User: The target is the bacterial imidazole glycerol phosphate synthase subunit HisH: MIAIVDYDIGNVGSVLNMLRKVGAQAQITRDPDTLRAADKLVLPGVGAFDEAVANLRRFGLWELLDELVLQARKPILGVCLGAQLMTRSSEEGSQPGFGWLDARIQRFRSTSETPLRVPHMGWNLVTPTRPDIGIFQDVPTPMRFYFVHSYHMVTDDPALALATTPYGQPFVSVLGRDNILAMQYHPEKSHKYGLQIYRNFAERFPSC

The starting nanobody, numbered sequentially along its chain, is: EVQLVESGGGLVQAGGSLRLSCVASGITISMNTMAWYRQPPGNERDWVATIVGTLTIYADSVKGRFTVSRDNAKNTLYLQMNSLEPEDTATYYCWDLTNQIWGQGTLVTVSS

Predicted complex (target, then binder):
Amino acid sequence: MIAIVDYDIGNVGSVLNMLRKVGAQAQITRDPDTLRAADKLVLPGVGAFDEAVANLRRFGLWELLDELVLQARKPILGVCLGAQLMTRSSEEGSQPGFGWLDARIQRFRSTSETPLRVPHMGWNLVTPTRPDIGIFQDVPTPMRFYFVHSYHMVTDDPALALATTPYGQPFVSVLGRDNILAMQYHPEKSHKYGLQIYRNFAERFPSC
Amino acid sequence: EVQLVESGGGLVQAGGSLRLSCVASGITISMNTMAWYRQPPGNERDWVATIVGTLTIYADSVKGRFTVSRDNAKNTLYLQMNSLEPEDTATYYCWDLTNQIWGQGTLVTVSS
């Protein structure tokens, strides 16, 4: 059973629908006993970084998720804001993230040399940084996913960078390590590409 | 027309160095995910290194010995190969992962 973390933020219904479509048992929940019993977790999210942190703490989920991910080693997928919460910090807010991934969140910069619309909105390419990354197995190529965000993930540790996306300068669109995946885009809004991601998460990740 | 053209291959003694170049025409590679692959004689192509933006990622077999870099003004990808070993003998290919375009390859032979 895959638990979709409900902290009043995120596209939880769309994530549930996609997981059920690939044949996975999934449940939207904030109940600690249900979360502890889950095989895998999805941390969705849209909106403001500090509001998400505040909601997770208010519902008693911050320390619980930290335990389940770091100690119990449950596989977890963070989506959009949920992915950003897995990093150390964000320029969008003042609250620290979970820090599971040695990365940070920065705003897109539009310059005269690199003019950009902010937010980055629409379908864009996602290119793996190396071969044989299991979460991307059988995803139609070239991989394309739906993005809507003004802030993006940055890491100085190349081992964490699983995929990148061009938008002005290329940015890291997927981070991962061990049982932890962070995806900047919305697989639940990405049709066949997103469906295959959720199938791989349900059936294969973390592959051990 | 779109082309990736490798050069700089040749015969080198073990412990030596070579610098490979991959010049792109018909596309701009500055924002693309670019990679080096190599094909040892009688074997499949093996991944060597990837560069995207400022990130560089290496296969374990070459980490610490090879360096991938890019000159955006010259639209050129480089592979600096140091401390070469006989098992590095292969045809080296430049690959644009973003557009899925291969170069023609350049042969590197490392003698003992």

Every structure and outcome here is a computed prediction, with no binding measurements behind it.

Would T98M strengthen how the binder grips the target?

Model: No, it greatly weakens the predicted grip. T98, in the binder's CDR3, only brushes target T127. With the longer, nonpolar methionine, the nanobody has no reliable placement on the target. So faint an original contact does not explain the loss.

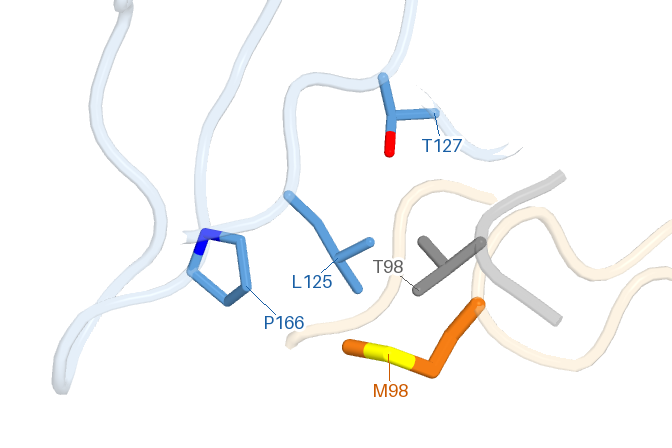
T98M overlaid on the earlier pose, with the old side chain gray, the new one orange, and target L125, T127 and P166 blue. Each close-up shows one of several predicted models, with close polar atoms joined by dashes; only those that persist from model to model count as bonds in the text.

User: Is the L97A candidate predicted to be the better binder here?

Model: Yes, predicted far better, and it becomes the running best. L97 in CDR3 rests against target T127, whereas alanine hardly reaches it. Since less contact gives a better result, the leucine may crowd this spot and keep the neighboring loops from settling.

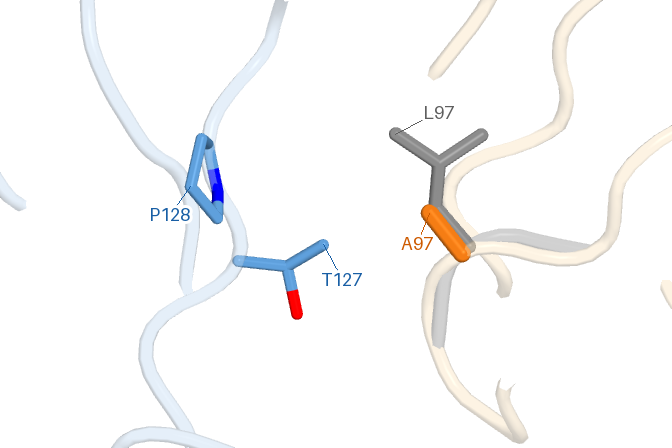
L97A beside target T127 and P128.

User: With L97A carried forward, is the G53W candidate a poorer binder than the running best?

Model: Yes, it is modelled as a much poorer binder. G53 in CDR2 grazes target P170. Tryptophan lies against target Q169 and P170 and hydrogen-bonds to Q169. Elsewhere, binder I57 gains contact with target P158, while binder M31 loses target G168. The added contacts may not make up for losing glycine's small size and backbone freedom.

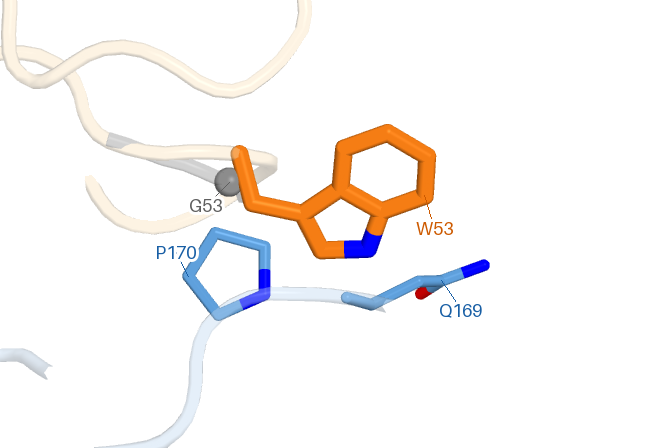
G53W with target Q169 and P170.

User: True or false: the candidate with T33V and I57D binds less tightly than the running best does.

Model: True, it is expected to bind less tightly. In CDR1, valine sits against target T127 just as threonine does. In CDR2, I57D trades packing against target T129 for a salt bridge to R130 and contact with P158. Binder M31 also picks up target P166. Stripping water from the aspartate could cost more than the salt bridge returns, but either mutation may be responsible.

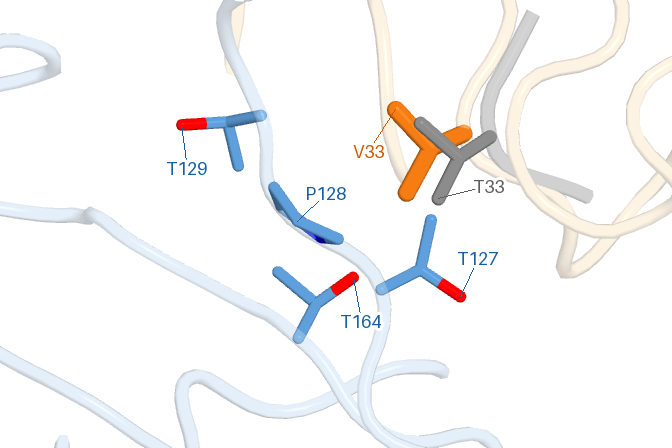
T33V near target T127, P128, T129 and T164.

User: Does V52I compromise recognition of the target?

Model: Yes, predicted recognition is severely compromised. V52 in CDR2 nestles against target T164 and P170, and with isoleucine no dependable binding mode emerges. Both side chains are hydrophobic and branch next to the backbone, so the exact shape probably matters here.

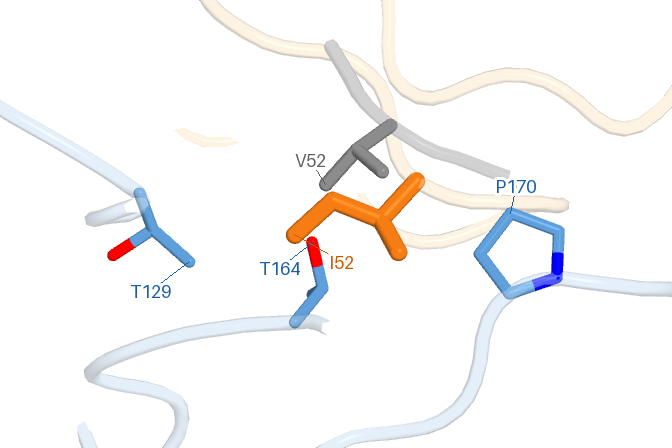
V52I among target T129, T164 and P170.

User: Would L55F together with T56V strengthen the grip?

Model: No, the computed grip is far weaker. In the running best, CDR2 residue L55 leans on target P158, which binder T56 only skims. The candidate adds an aromatic ring and removes a hydroxyl, and its placement is too uncertain to reveal new contacts or show which change hurts.

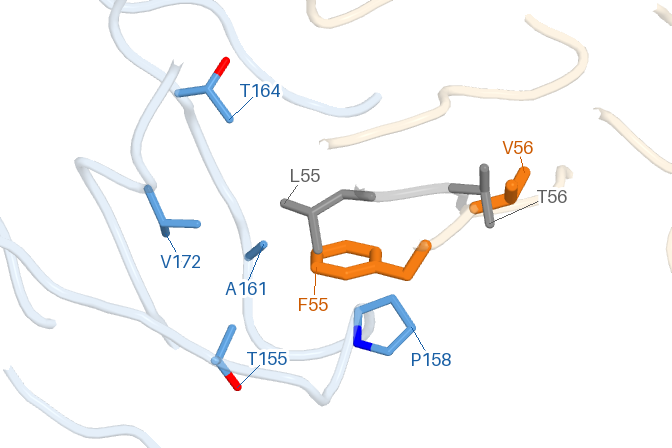
L55F and T56V with target T155, P158 and V172.

User: Is the candidate with V52T, L55Y and T98D predicted to be the better binder?

Model: No, predicted far worse, with no convincing bound arrangement. Beforehand, binder V52 meets target T164 and P170, binder L55 meets target P158, and binder T98 lightly touches target L125 and T127. Putting hydroxyls at two nonpolar CDR2 contacts could be costly, as could the new CDR3 charge, but the effects cannot be separated.

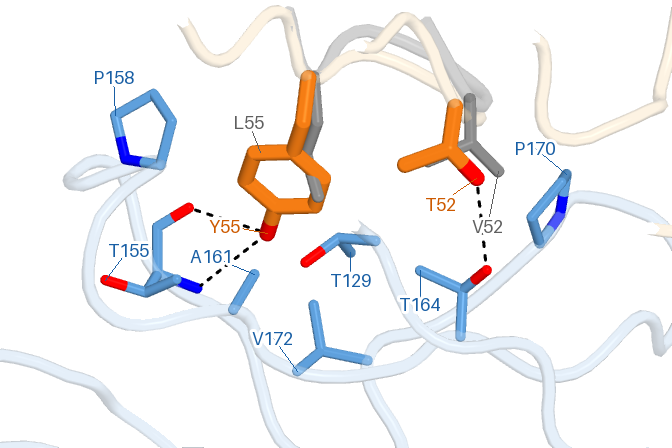
V52T and L55Y near target P158, T164 and P170.

User: Is the candidate with T56S and I57V a poorer binder than the running best?

Model: No, it is predicted to be about equivalent, so the running best stays. Both mutations trim a carbon from CDR2 while keeping the side chain's character. Serine, like threonine, just reaches target P158. Valine replaces isoleucine's packing against target T129 with glancing contacts to T129, R130 and P158, which suggests that close packing there is dispensable.

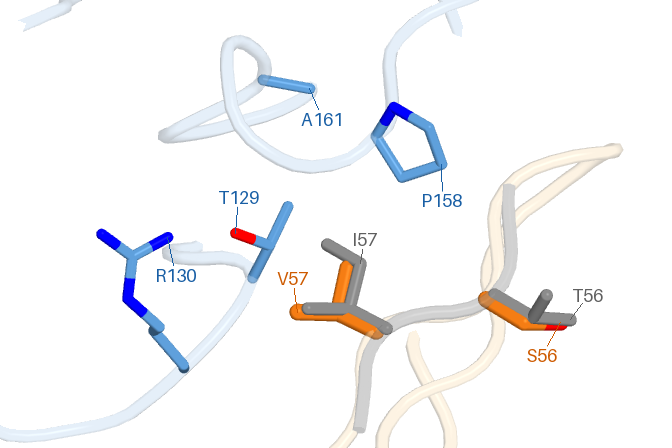
T56S and I57V beside target T129, R130 and P158.

User: True or false: the candidate with V52F, I57V and Q100K binds less tightly than the running best does.

Model: True, its modelled binding is much weaker. V52F shifts that position's contacts from target T164 and P170 to T129, A161 and T164. I57V loosens the packing against target T129, and Q100K in CDR3 exchanges a hydrogen bond to target T141 for faint contact with T141 and P142. Binder L55 gains target D156, while binder M31 loses target P170. The lost hydrogen bond or the new charge may contribute, but no single mutation can be blamed.

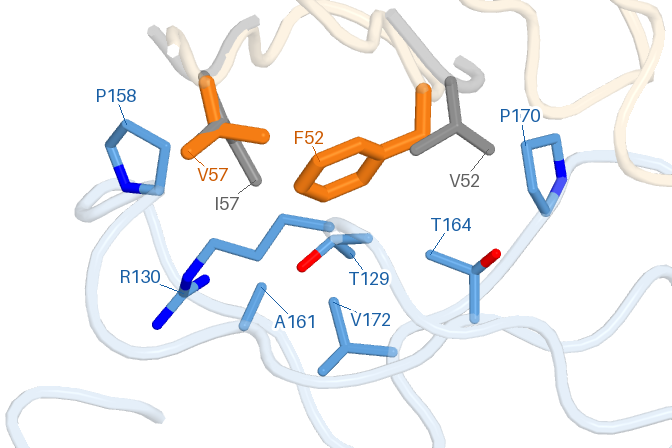
V52F and I57V with target T129, R130, A161 and T164.

User: Does L55F on its own compromise recognition?

Model: Yes, predicted recognition falls sharply. Leucine rests on target P158, whereas phenylalanine lies against target T155 and V172 instead. The flexible aliphatic chain may fit the proline ring better than a flat aromatic does. This mutation could be enough to account for the earlier loss alongside T56V.

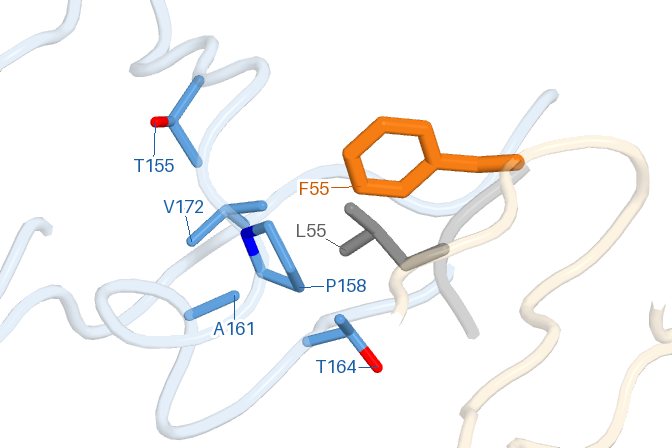
L55F among target T155, P158 and V172.

User: Would T50S, V52L and G53Y together strengthen the grip?

Model: No, they are expected to weaken it greatly. Binder T50 lies against target T129 and hydrogen-bonds to its backbone, binder V52 contacts target T164 and P170, and binder G53 sits at the edge of that proline. With all three CDR2 residues changed, the complex cannot be placed with confidence. Tyrosine at 53 echoes the unfavorable tryptophan, though its share is unknown.

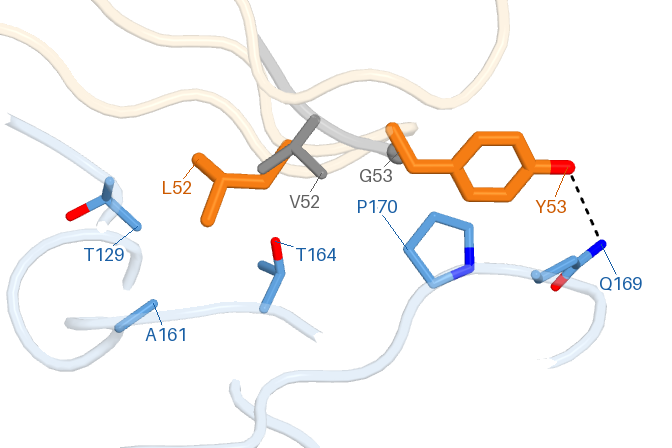
V52L and G53Y near target T164, Q169 and P170.

User: Is the candidate with M31D, T33D and G53L predicted to be the better binder?

Model: No, predicted much worse, and it finds no trustworthy position on the target. In the running best, CDR1 residue M31 stretches across target G168, Q169 and P170, binder T33 rests on target T127, and binder G53 grazes target P170. These uncharged partners offer aspartates no countercharge, a plausible penalty, and leucine again adds bulk in place of glycine.

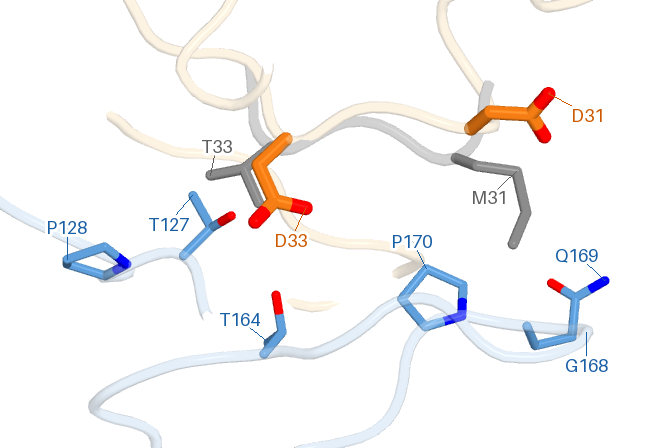
M31D and T33D overlaid on the earlier pose, with target T127, G168, Q169 and P170.

User: Is the I57T candidate a poorer binder than the running best?

Model: Yes, a far poorer one in the prediction. Isoleucine presses against target T129, while threonine hydrogen-bonds to that residue's backbone and contacts target P158. The contacts alone do not explain the drop. Similarly sized valine is tolerated alongside T56S, and the aspartate candidate loses ground, so this position seems to prefer a nonpolar side chain.

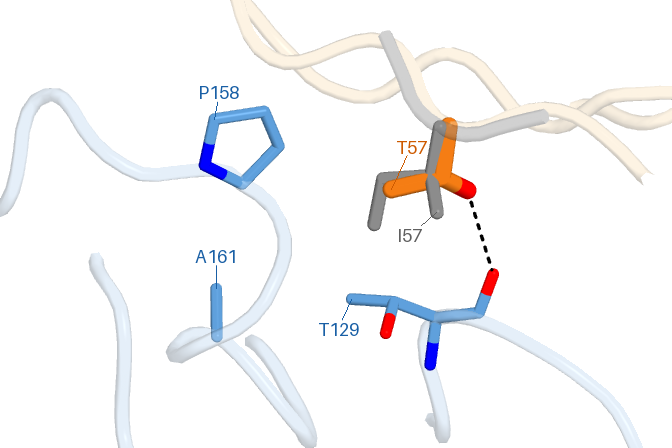
I57T beside target T129, P158 and A161.

User: True or false: the candidate with M31L and T33L binds less tightly than the running best does.

Model: False; it is predicted to bind more tightly, and both CDR1 mutations join L97A in the running best. Binder L31 keeps methionine's contact with target P170 but gives up G168 and Q169. Binder L33 holds target T127 and extends to T129, while binder I57 gains target P158. Broader nonpolar packing over the target's threonines may help, though neither leucine is tested alone.

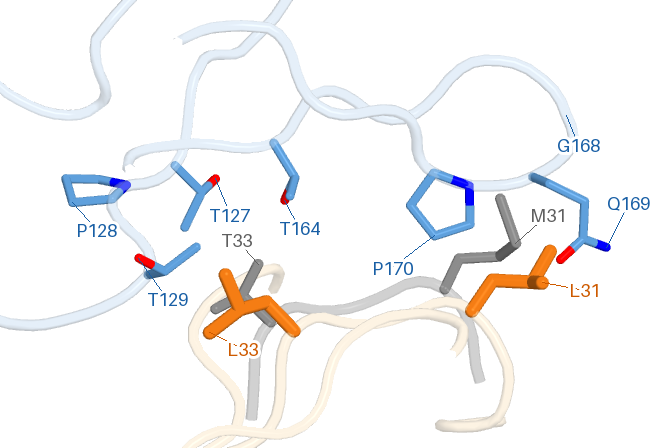
M31L and T33L with target T127, T129 and P170.

User: Do L33T, V52F and Q100Y together compromise recognition?

Model: No, predicted recognition improves, making this the running best. The restored binder T33 keeps target T127, lets go of T129 and hydrogen-bonds to T164. Binder F52 spans target T129, A161 and T164, where valine meets T164 and P170. In CDR3, Q100 has no consistent partner in the preceding design, whereas Y100 settles against target P142, and aromatic rings often pair well with proline.

Elsewhere, binder L31 gains target Q169, binder L55 gains target T155 and D156, and binder I57 loses target T129. V52F also appears in a far worse candidate, so its value may depend on the accompanying residues, and the credit belongs to the combination.

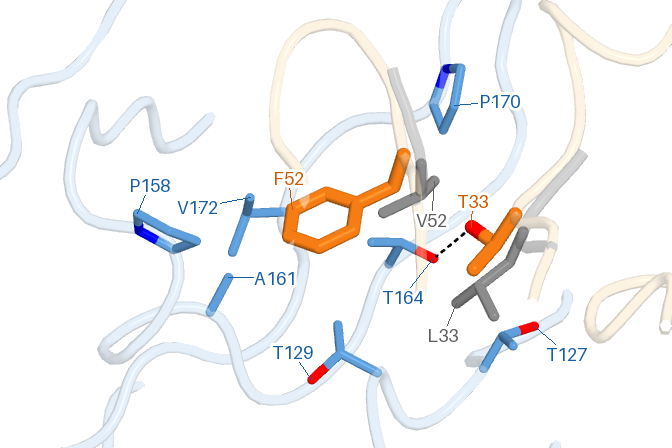
L33T and V52F among target T127, T129, A161 and T164.

User: Which design comes out best overall?

Model: The one carrying M31L, V52F, L97A and Q100Y, which is predicted to bind far better than the start and has a confidently modelled interface.

Its sequence is: EVQLVESGGGLVQAGGSLRLSCVASGITISLNTMAWYRQPPGNERDWVATIFGTLTIYADSVKGRFTVSRDNAKNTLYLQMNSLEPEDTATYYCWDATNYIWGQGTLVTVSS

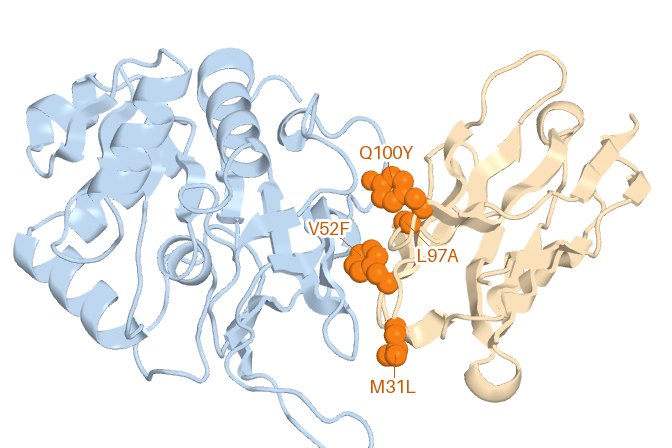
The whole final complex, with the target pale blue, the binder pale orange, and side chains that differ from the start as orange spheres.

User: What does this target want from a binder?

Model: The predictions favor uncharged, closely fitting side chains against a surface rich in threonine and proline. CDR2 carries much of the interface, with aromatic F52 over target T129, A161 and T164, aliphatic L55 against target T155, D156 and P158, and nonpolar I57 by target R130 and P158. The binder's small hydroxyl residues T33 and T50 hydrogen-bond to target T164 and the T129 backbone, respectively. Around them, binder L31 meets target Q169, framework W47, never varied, covers target R130 and P131, and binder T98 and Y100 meet target P166 and P142.

The clearest single gain comes from a small side chain at binder position 97. The predictions also favor keeping binder G53 and avoiding V52I, L55F, I57T and T98M, each very costly alone. Every candidate that adds a charge fares worse, though always with other mutations present. An extra hydrogen bond or salt bridge is not enough to make a design better here.